Engineer: What is the target, and where does the binder sit?

Analyst: It is a DUF1822 domain-containing protein from Moorena, possibly just one domain. The site is a hydrophobic helical patch beside an acidic loop. All structures and binding changes here come from computational prediction, without laboratory measurement.

Engineer: The target sequence is MVTLPEPAHQLAEKRCQQQSNLEKAEQVYLNTLAVYAVNDYLQGLEFETDLYSSDSHNSIMHTFLDVADLVVKNYGKLECKPVSPDAEFVYVPEEVWQDRIGYIAVQLNDSLTEAKLLGFVENVTTNELPLRQLQPMAYFPEYLQDLPRKSTDSREV

The starting 68-residue minibinder is SIRLRRKAREQLEFMRAAAAEIGDYKFPIAYRKLAARLEEAGGDPVQLQELVNDNQRVVDYSKELLAQ

Folding the sequences together gives this model.
């Protein structure tokens, strides 16, 4: 269980303000909260992350696509999809089936004050992923550490 | 509405050509969604104007990427 602090809501507000359609604005808001929760989780595990070089920070991308990625430096993009407390599935649209190193389902409570990382999968090939298929978050740090590193940043390993 | 539909088709043709050159798989997906909106809009001038505006954002962004 992760508290969603004021900075998470400030980022979500900044991103969703780029949208005139209310349904898209809500999608962007919830996606950003999910991304922020995973960002805090990974920062606590001493992984380097970037909230601002992602597709989910790009206003063109989140206007026309349902993207909720977080950049994990030297590894790739991690998709962080929000779910409601009573959901049985997480929605993972085809635009994020590639160019992702993994997929985390993030449960947001109704008041949007807390997030729960429900688990992850390595790959997705369908729009609706049953929550029962998620691997436990306890295995996620090892999964990430075992991934091949990208060589696009010569400054870090 | 004929002028708006023609404008939208010209924008979509540019986006399709640009997507091939950019090489990012998300651009063909965005194109497909915007093309479907053209068919859904029919002759409705409000929906067509919104589509033309949205298309232009993608066109402008594609031009920026191709200029790099």
């Amino acid at each position: 269980m992760v508290t969603l602090p004021e900075p998470a809501h400030q980022l979500a507000e900044k991103r969703c303000q780029q949208q005139s359609n209310l349904e898209k604005a809500e999608q962007v808001y919830l996606n950003t909260l999910a991304v922020y929760a995973v960002n805090d989780y990974l920062q606590g595990l001493e992984f380097e992350t970037d909230l601002y070089s992602s597709d989910s920070h790009n206003s063109i991308m989140h206007t026309f696509l349902d993207v909720a990625d977080l950049v994990v430096k030297n590894y790739g993009k991690l998709e962080c999809k929000p779910v409601s407390p009573d959901a049985e599935f997480v929605y993972v649209p085809e635009e994020v089936w590639q160019d992702r190193i993994g997929y985390i389902a993030v449960q947001l409570n109704d008041s949007l004050t807390e997030a729960k990382l429900l688990g992850f999968v390595e790959n997705v090939t369908t729009n609706e992923l049953p929550l029962r298929q998620l691997q436990p978050m306890a295995y996620f740090p090892e999964y990430l550490q075992d991934l091949p590193r990208k060589s696009t940043d010569s400054r870090e390993v | 509405s004929i002028r708006l539909r023609r404008k939208a088709r010209e924008q979509l043709e540019f986006m399709r050509a640009a997507a091939a050159e950019i090489g990012d798989y998300k651009f063909p997906i965005a194109y497909r969604k915007l093309a479907a909106r053209l068919e859904e809009a029919g002759g409705d001038p409000v929906q067509l104007q919104e589509l033309v505006n949205d298309n232009q954002r993608v066109v402008d962004y594609s031009k920026e990427l191709l200029a790099q």

Which residues meet?

Analyst: The binder's second and third helices cover the target's I60, M61, F64 and L65. The second also reaches the target's D55 and loop residues E94, E95 and Q98.

Engineer: Binder Y25 packs against target E95 and Q98, hydrogen-bonding to their backbone, while binder A30 grazes target L65. Is Y25R with A30I a predicted improvement or a regression?

Analyst: A large improvement, so this becomes the parent sequence. R25 hydrogen-bonds to Q98, and I30 packs against the target's M61, F64 and L65. Isoleucine probably fills hydrophobic space that alanine leaves empty, though either substitution could drive the gain.

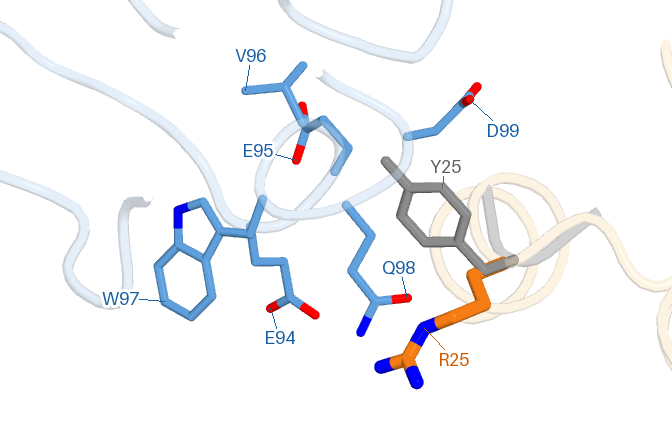
Y25R near target E94, E95 and Q98, with the old side chain gray, the new one orange and target residues blue. Here and below, any dashes link polar atoms that lie close in one sampled model; some don't hold up in repeat predictions, and the text doesn't count them.

Engineer: Binder F27 rests on target M61, and binder V58 on target F64. Would F27Y with V58F make the modelled complex more or less stable?

Analyst: Much less stable. Y27 leaves M61, F58 touches the target's I60 and F64, and binder Y61 loses its hydrogen bond to target N58. The bulky F58 may displace its neighbors.

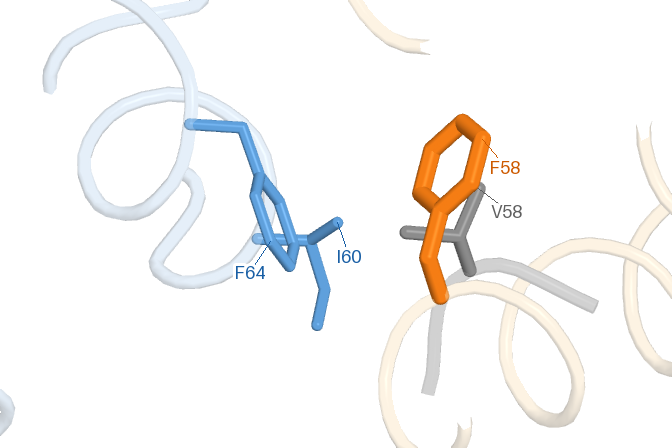
V58F beside target I60 and F64.

Engineer: Binder R25 hydrogen-bonds to target Q98, and F27 contacts M61. Is R25W with F27Y predicted to outperform the parent sequence?

Analyst: No, it underperforms badly. W25 lies against the target's E95, Q98 and D99 without that hydrogen bond, and Y27 again loses M61. A large neutral ring may suit this acidic loop poorly.

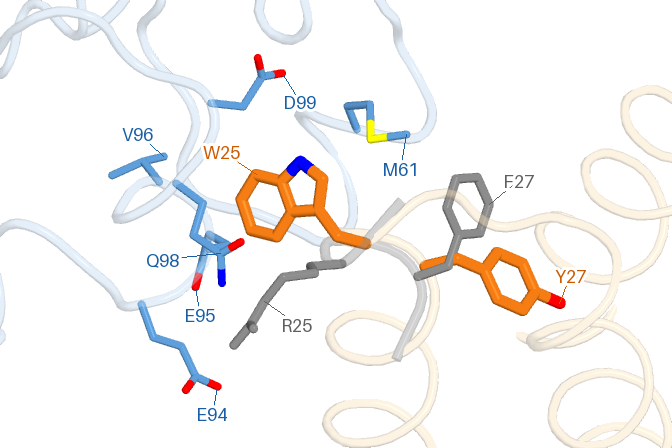
R25W and F27Y with target M61, E95, Q98 and D99.

Engineer: Binder K33 lies against target L65. Is predicted binding worse with K33A, R25E and F27T, which also alter the Q98 and M61 contacts?

Analyst: Yes, far worse, with no reliable placement of the binder. Glutamate could repel the acidic loop, while threonine and alanine offer less packing surface.

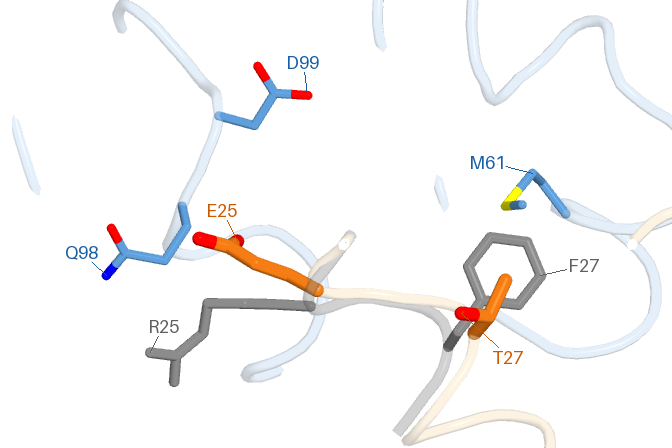
R25E and F27T with target M61, Q98 and D99.

Engineer: At those Q98 and L65 contacts, is R25Q with K33M a predicted step forward or back?

Analyst: A step back. Q25 touches Q98 without hydrogen-bonding, and M33 only brushes the target's F64 and L65. Losing positive charge near the acidic loop may contribute.

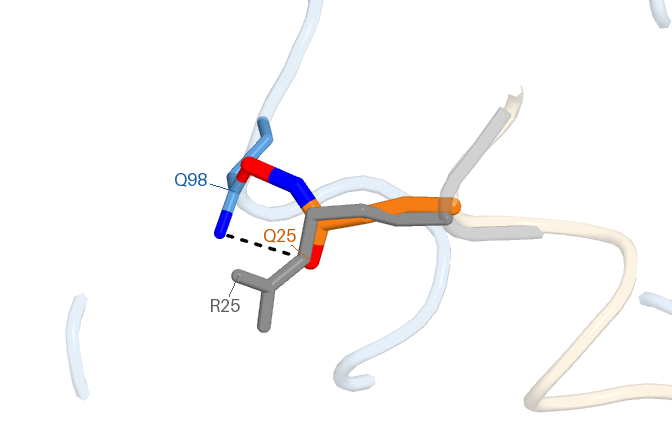
R25Q beside target Q98.

Engineer: Binder R57 packs against target I60, F27 against M61, and binder K63 makes no lasting contact. How do F27L, R57K and K63E affect computed stability?

Analyst: The complex is about equally stable, and the parent sequence stays. L27 loses M61, K57 grazes I60, and E63 remains off the target. Binder Y61 picks up M61, but it also does so in the F27Y mutants, so contacts don't explain their different outcomes.

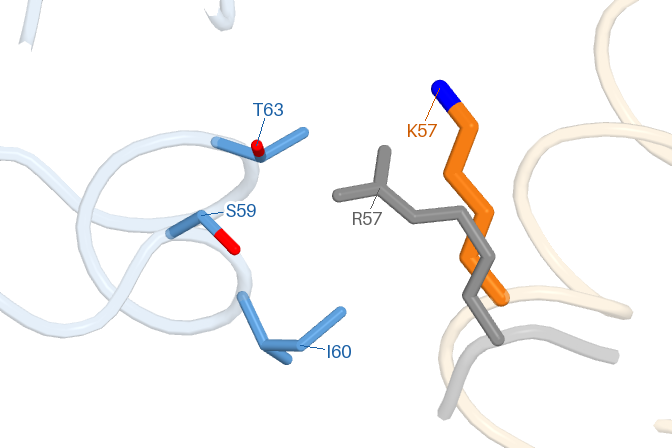
R57K near target S59, I60 and T63.

Engineer: Binder R32 forms a salt bridge with target E94. Does R32K, with R25N at Q98 and R57Y at I60, beat the parent sequence in the predictions?

Analyst: No, it falls far short. N25 hydrogen-bonds to target D99, and Y57 to target S59, but K32 loses E94 and binder K26 loses its salt bridge to target D55. The new bonds apparently cannot replace those charge pairs.

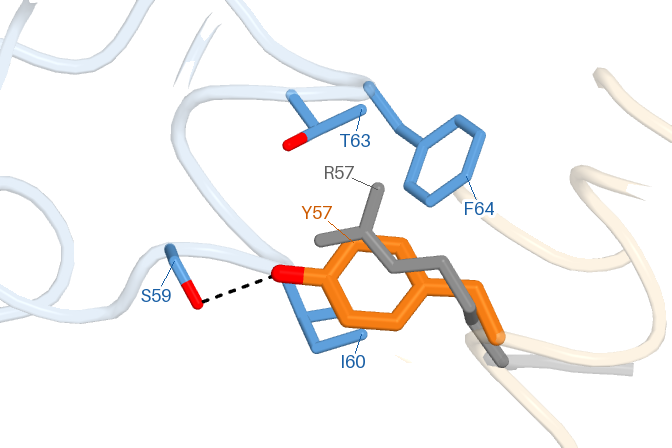
R57Y with target S59, I60, T63 and F64.

Engineer: Binder I29 packs against target E94 and E95, I30 against the hydrophobic patch, and L34 against F64. Is binding expected to weaken with I29G, I30V and L34R?

Analyst: Yes, sharply, and the binding arrangement becomes uncertain. Glycine and valine remove packing surface, glycine can destabilize a helix, and arginine brings charge to a nonpolar contact. Any of these could matter.

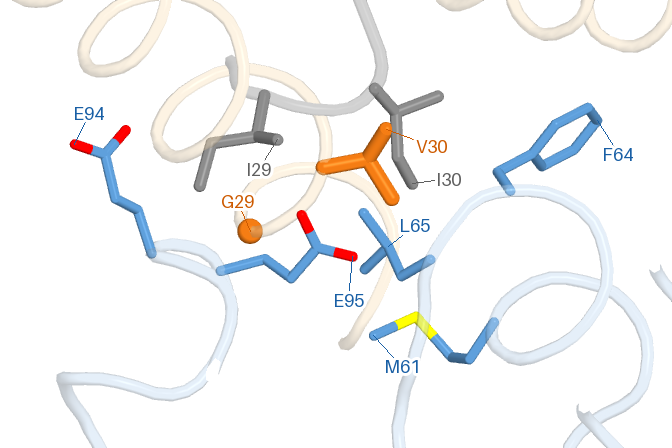
I30V and I29G with target M61, F64, L65, E94 and E95.

Engineer: Back at the Q98 and M61 contacts, is R25K with F27Y a predicted gain or loss?

Analyst: A loss. K25 keeps the charge but scarcely reaches Q98, and Y27 again leaves M61. Tyrosine's hydroxyl may fit poorly here, although F27Y never appears alone.

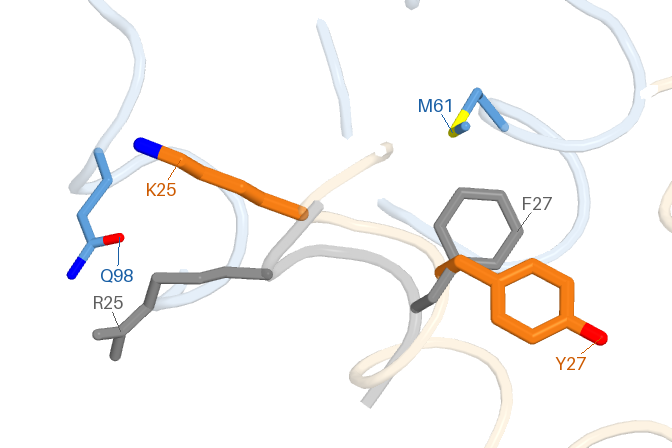
R25K and F27Y with target M61 and Q98.

Engineer: Binder K33 contacts target L65, and binder R37 skims F64. Would K33V with R37I stabilize or destabilize the modelled complex?

Analyst: It is greatly destabilized, with no dependable docking. Both replacements are shorter, uncharged and beta-branched, which might cost reach, attraction to the target and helix stability.

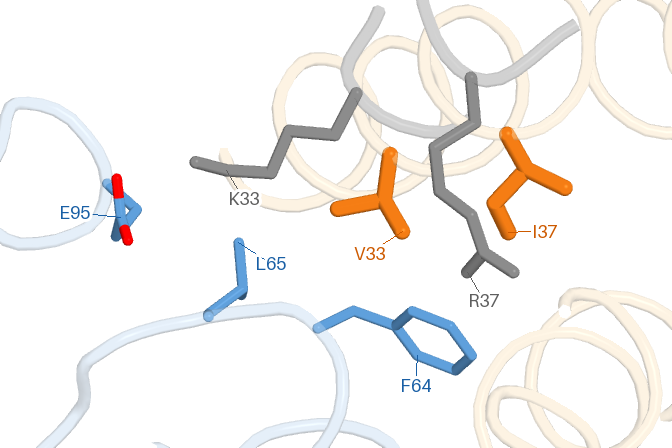
K33V and R37I, overlaid on the parent sequence's pose, near target F64, L65 and E95.

Engineer: Binder I30 sits on the hydrophobic patch, while binder Y61 hydrogen-bonds to target N58 and packs against I60. Should I30K with Y61K outperform the parent sequence?

Analyst: No, it is predicted to do far worse, and no convincing complex emerges. Burying lysine against M61, F64 and L65 is probably costly, as may be losing the tyrosine ring.

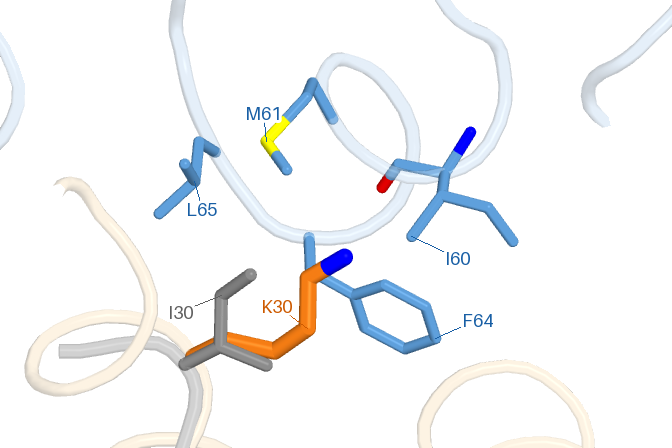
I30K, overlaid on the parent sequence's pose, with target I60, M61, F64 and L65.

Engineer: Do R25N and R57E, replacing the arginines at target Q98 and I60, worsen predicted binding?

Analyst: No, it is about the same, so neither is kept. N25 still packs against Q98, and E57 lightly touches I60 and F64. Neither arginine seems indispensable, nor does the Q98 hydrogen bond.

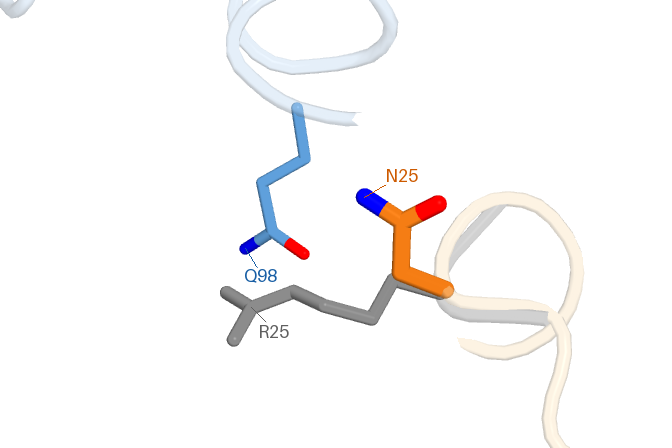
R25N beside target Q98.

Engineer: With binder R32 paired to target E94 and R57 on I60, is R32H plus R57Y a computed improvement or a regression?

Analyst: A large regression. H32 loses E94, while Y57 keeps I60. Histidine is probably too short and too weakly charged for the salt bridge. However, both mutants that replace R32 also carry R57Y, so the cause stays ambiguous.

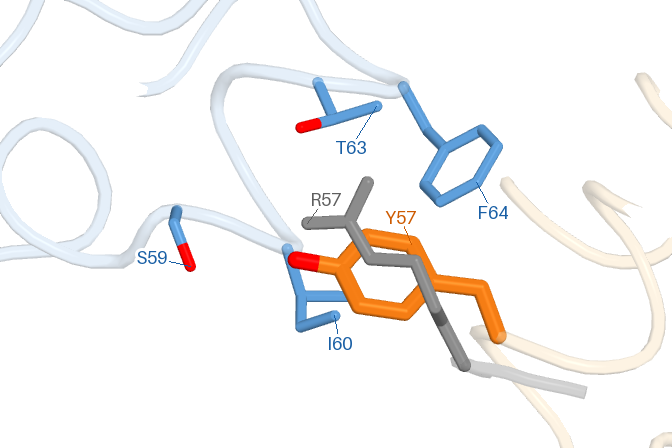
R57Y near target S59, I60, T63 and F64.

Engineer: Binder I30 touches target M61, F64 and L65, R57 touches I60, and V58 touches F64. Is the predicted complex more or less stable with I30L, R57S and V58I?

Analyst: Less stable. L30 keeps F64 and L65 but misses M61, S57 hardly meets I60, and I58 stays on F64. Side-chain shape may matter here as well as hydrophobicity.

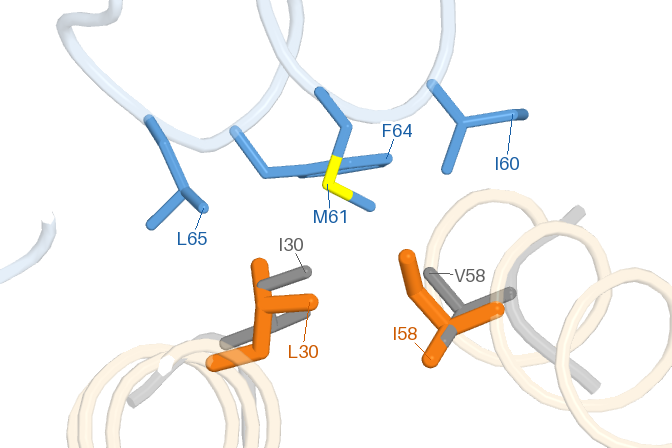
I30L and V58I with target I60, M61, F64 and L65.

Engineer: Binder D54 lies against target F64, and R57 against I60. Does D54E with R57E surpass the parent sequence in modelled binding?

Analyst: No, it trails by a wide margin. E54 still touches F64 and E57 grazes I60, so contacts explain little. R57E is tolerated alongside R25N, which casts suspicion on D54E or the combination.

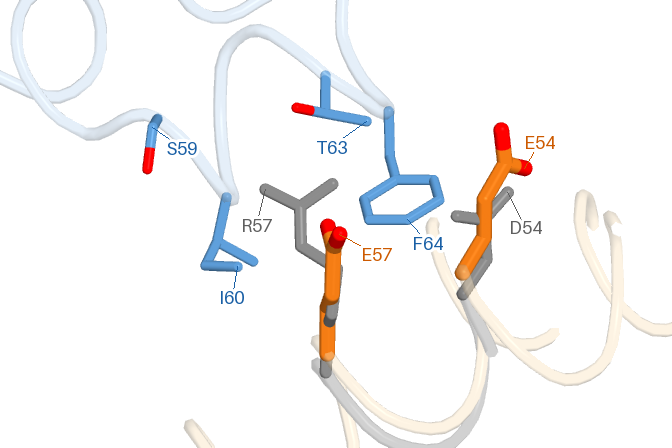
R57E and D54E with target S59, I60, T63 and F64.

Engineer: Binder L34 packs against target F64, while binder P28 and E39 have no persistent target contacts. Is predicted binding worse after P28R, L34F and E39A?

Analyst: No, it is better, and this becomes the parent sequence. F34 packs against F64, while R28 and A39 stay off the target. Aromatic packing, a steadier helix without proline, or a more positive net charge could each help.

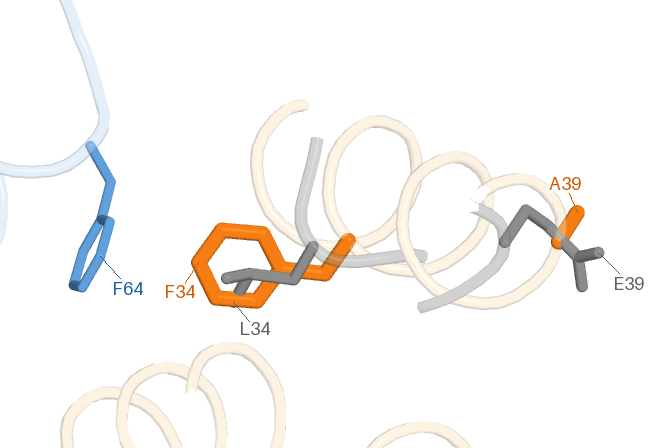
L34F and E39A, with target F64.

Engineer: Binder K26 forms salt bridges with target D55 and D99 and packs against M61 and L65, near the target's positive K77 and R100. Binder Y61 contacts N58 and I60. Is K26E with Y61D a predicted advance or a setback?

Analyst: A large setback, leaving the binder's position unresolved. Glutamate would face two aspartates, probably outweighing any attraction to K77 and R100, and D61 lacks a ring to cover I60.

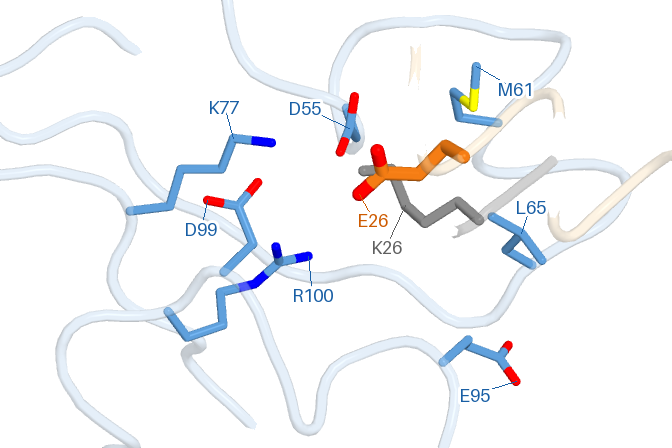
K26E among target D55, M61, L65, K77, D99 and R100.

Engineer: Which design is best overall?

Analyst: The one carrying Y25R, P28R, A30I, L34F and E39A, with far better predicted binding than the start and a confidently modelled interface. Its sequence is SIRLRRKAREQLEFMRAAAAEIGDRKFRIIYRKFAARLAEAGGDPVQLQELVNDNQRVVDYSKELLAQ

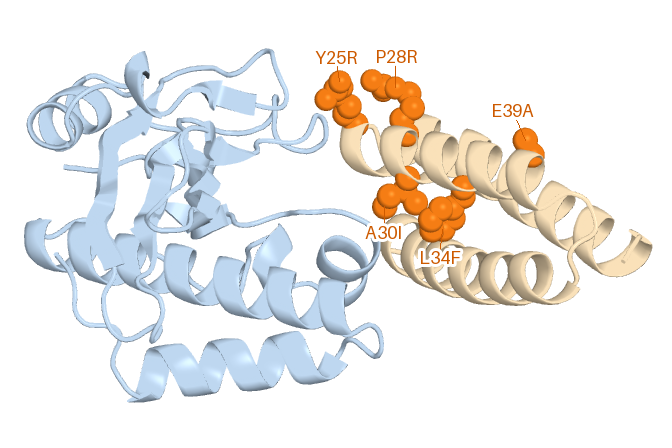
The final complex, with the target pale blue, the binder pale orange and side chains differing from the start as orange spheres.

Engineer: What does this target want from a binder?

Analyst: The predictions favor hydrophobic packing flanked by positive charge. On the binder, I30 and F34 cover the target's F64, supported by D54 and V58, while I30 and K33 meet L65. I29 rests against the acidic loop, and Y61 supplies a ring at I60 and a hydrogen bond to N58. Long basic side chains suit the acidic residues: K26 pairs with D55 and D99, and R32 with E94, as does R25 in the final design.

Binder positions 25, 27 and 57 tolerate some replacements. The predictions disfavor mutants with acids at 25 or 26, charge at 30, 34 or 61, tyrosine at 27 or 57, larger residues at 54 or 58, or shorter ones at 29, 32 or 33. Every mutant combines substitutions, so each single-position preference remains an inference.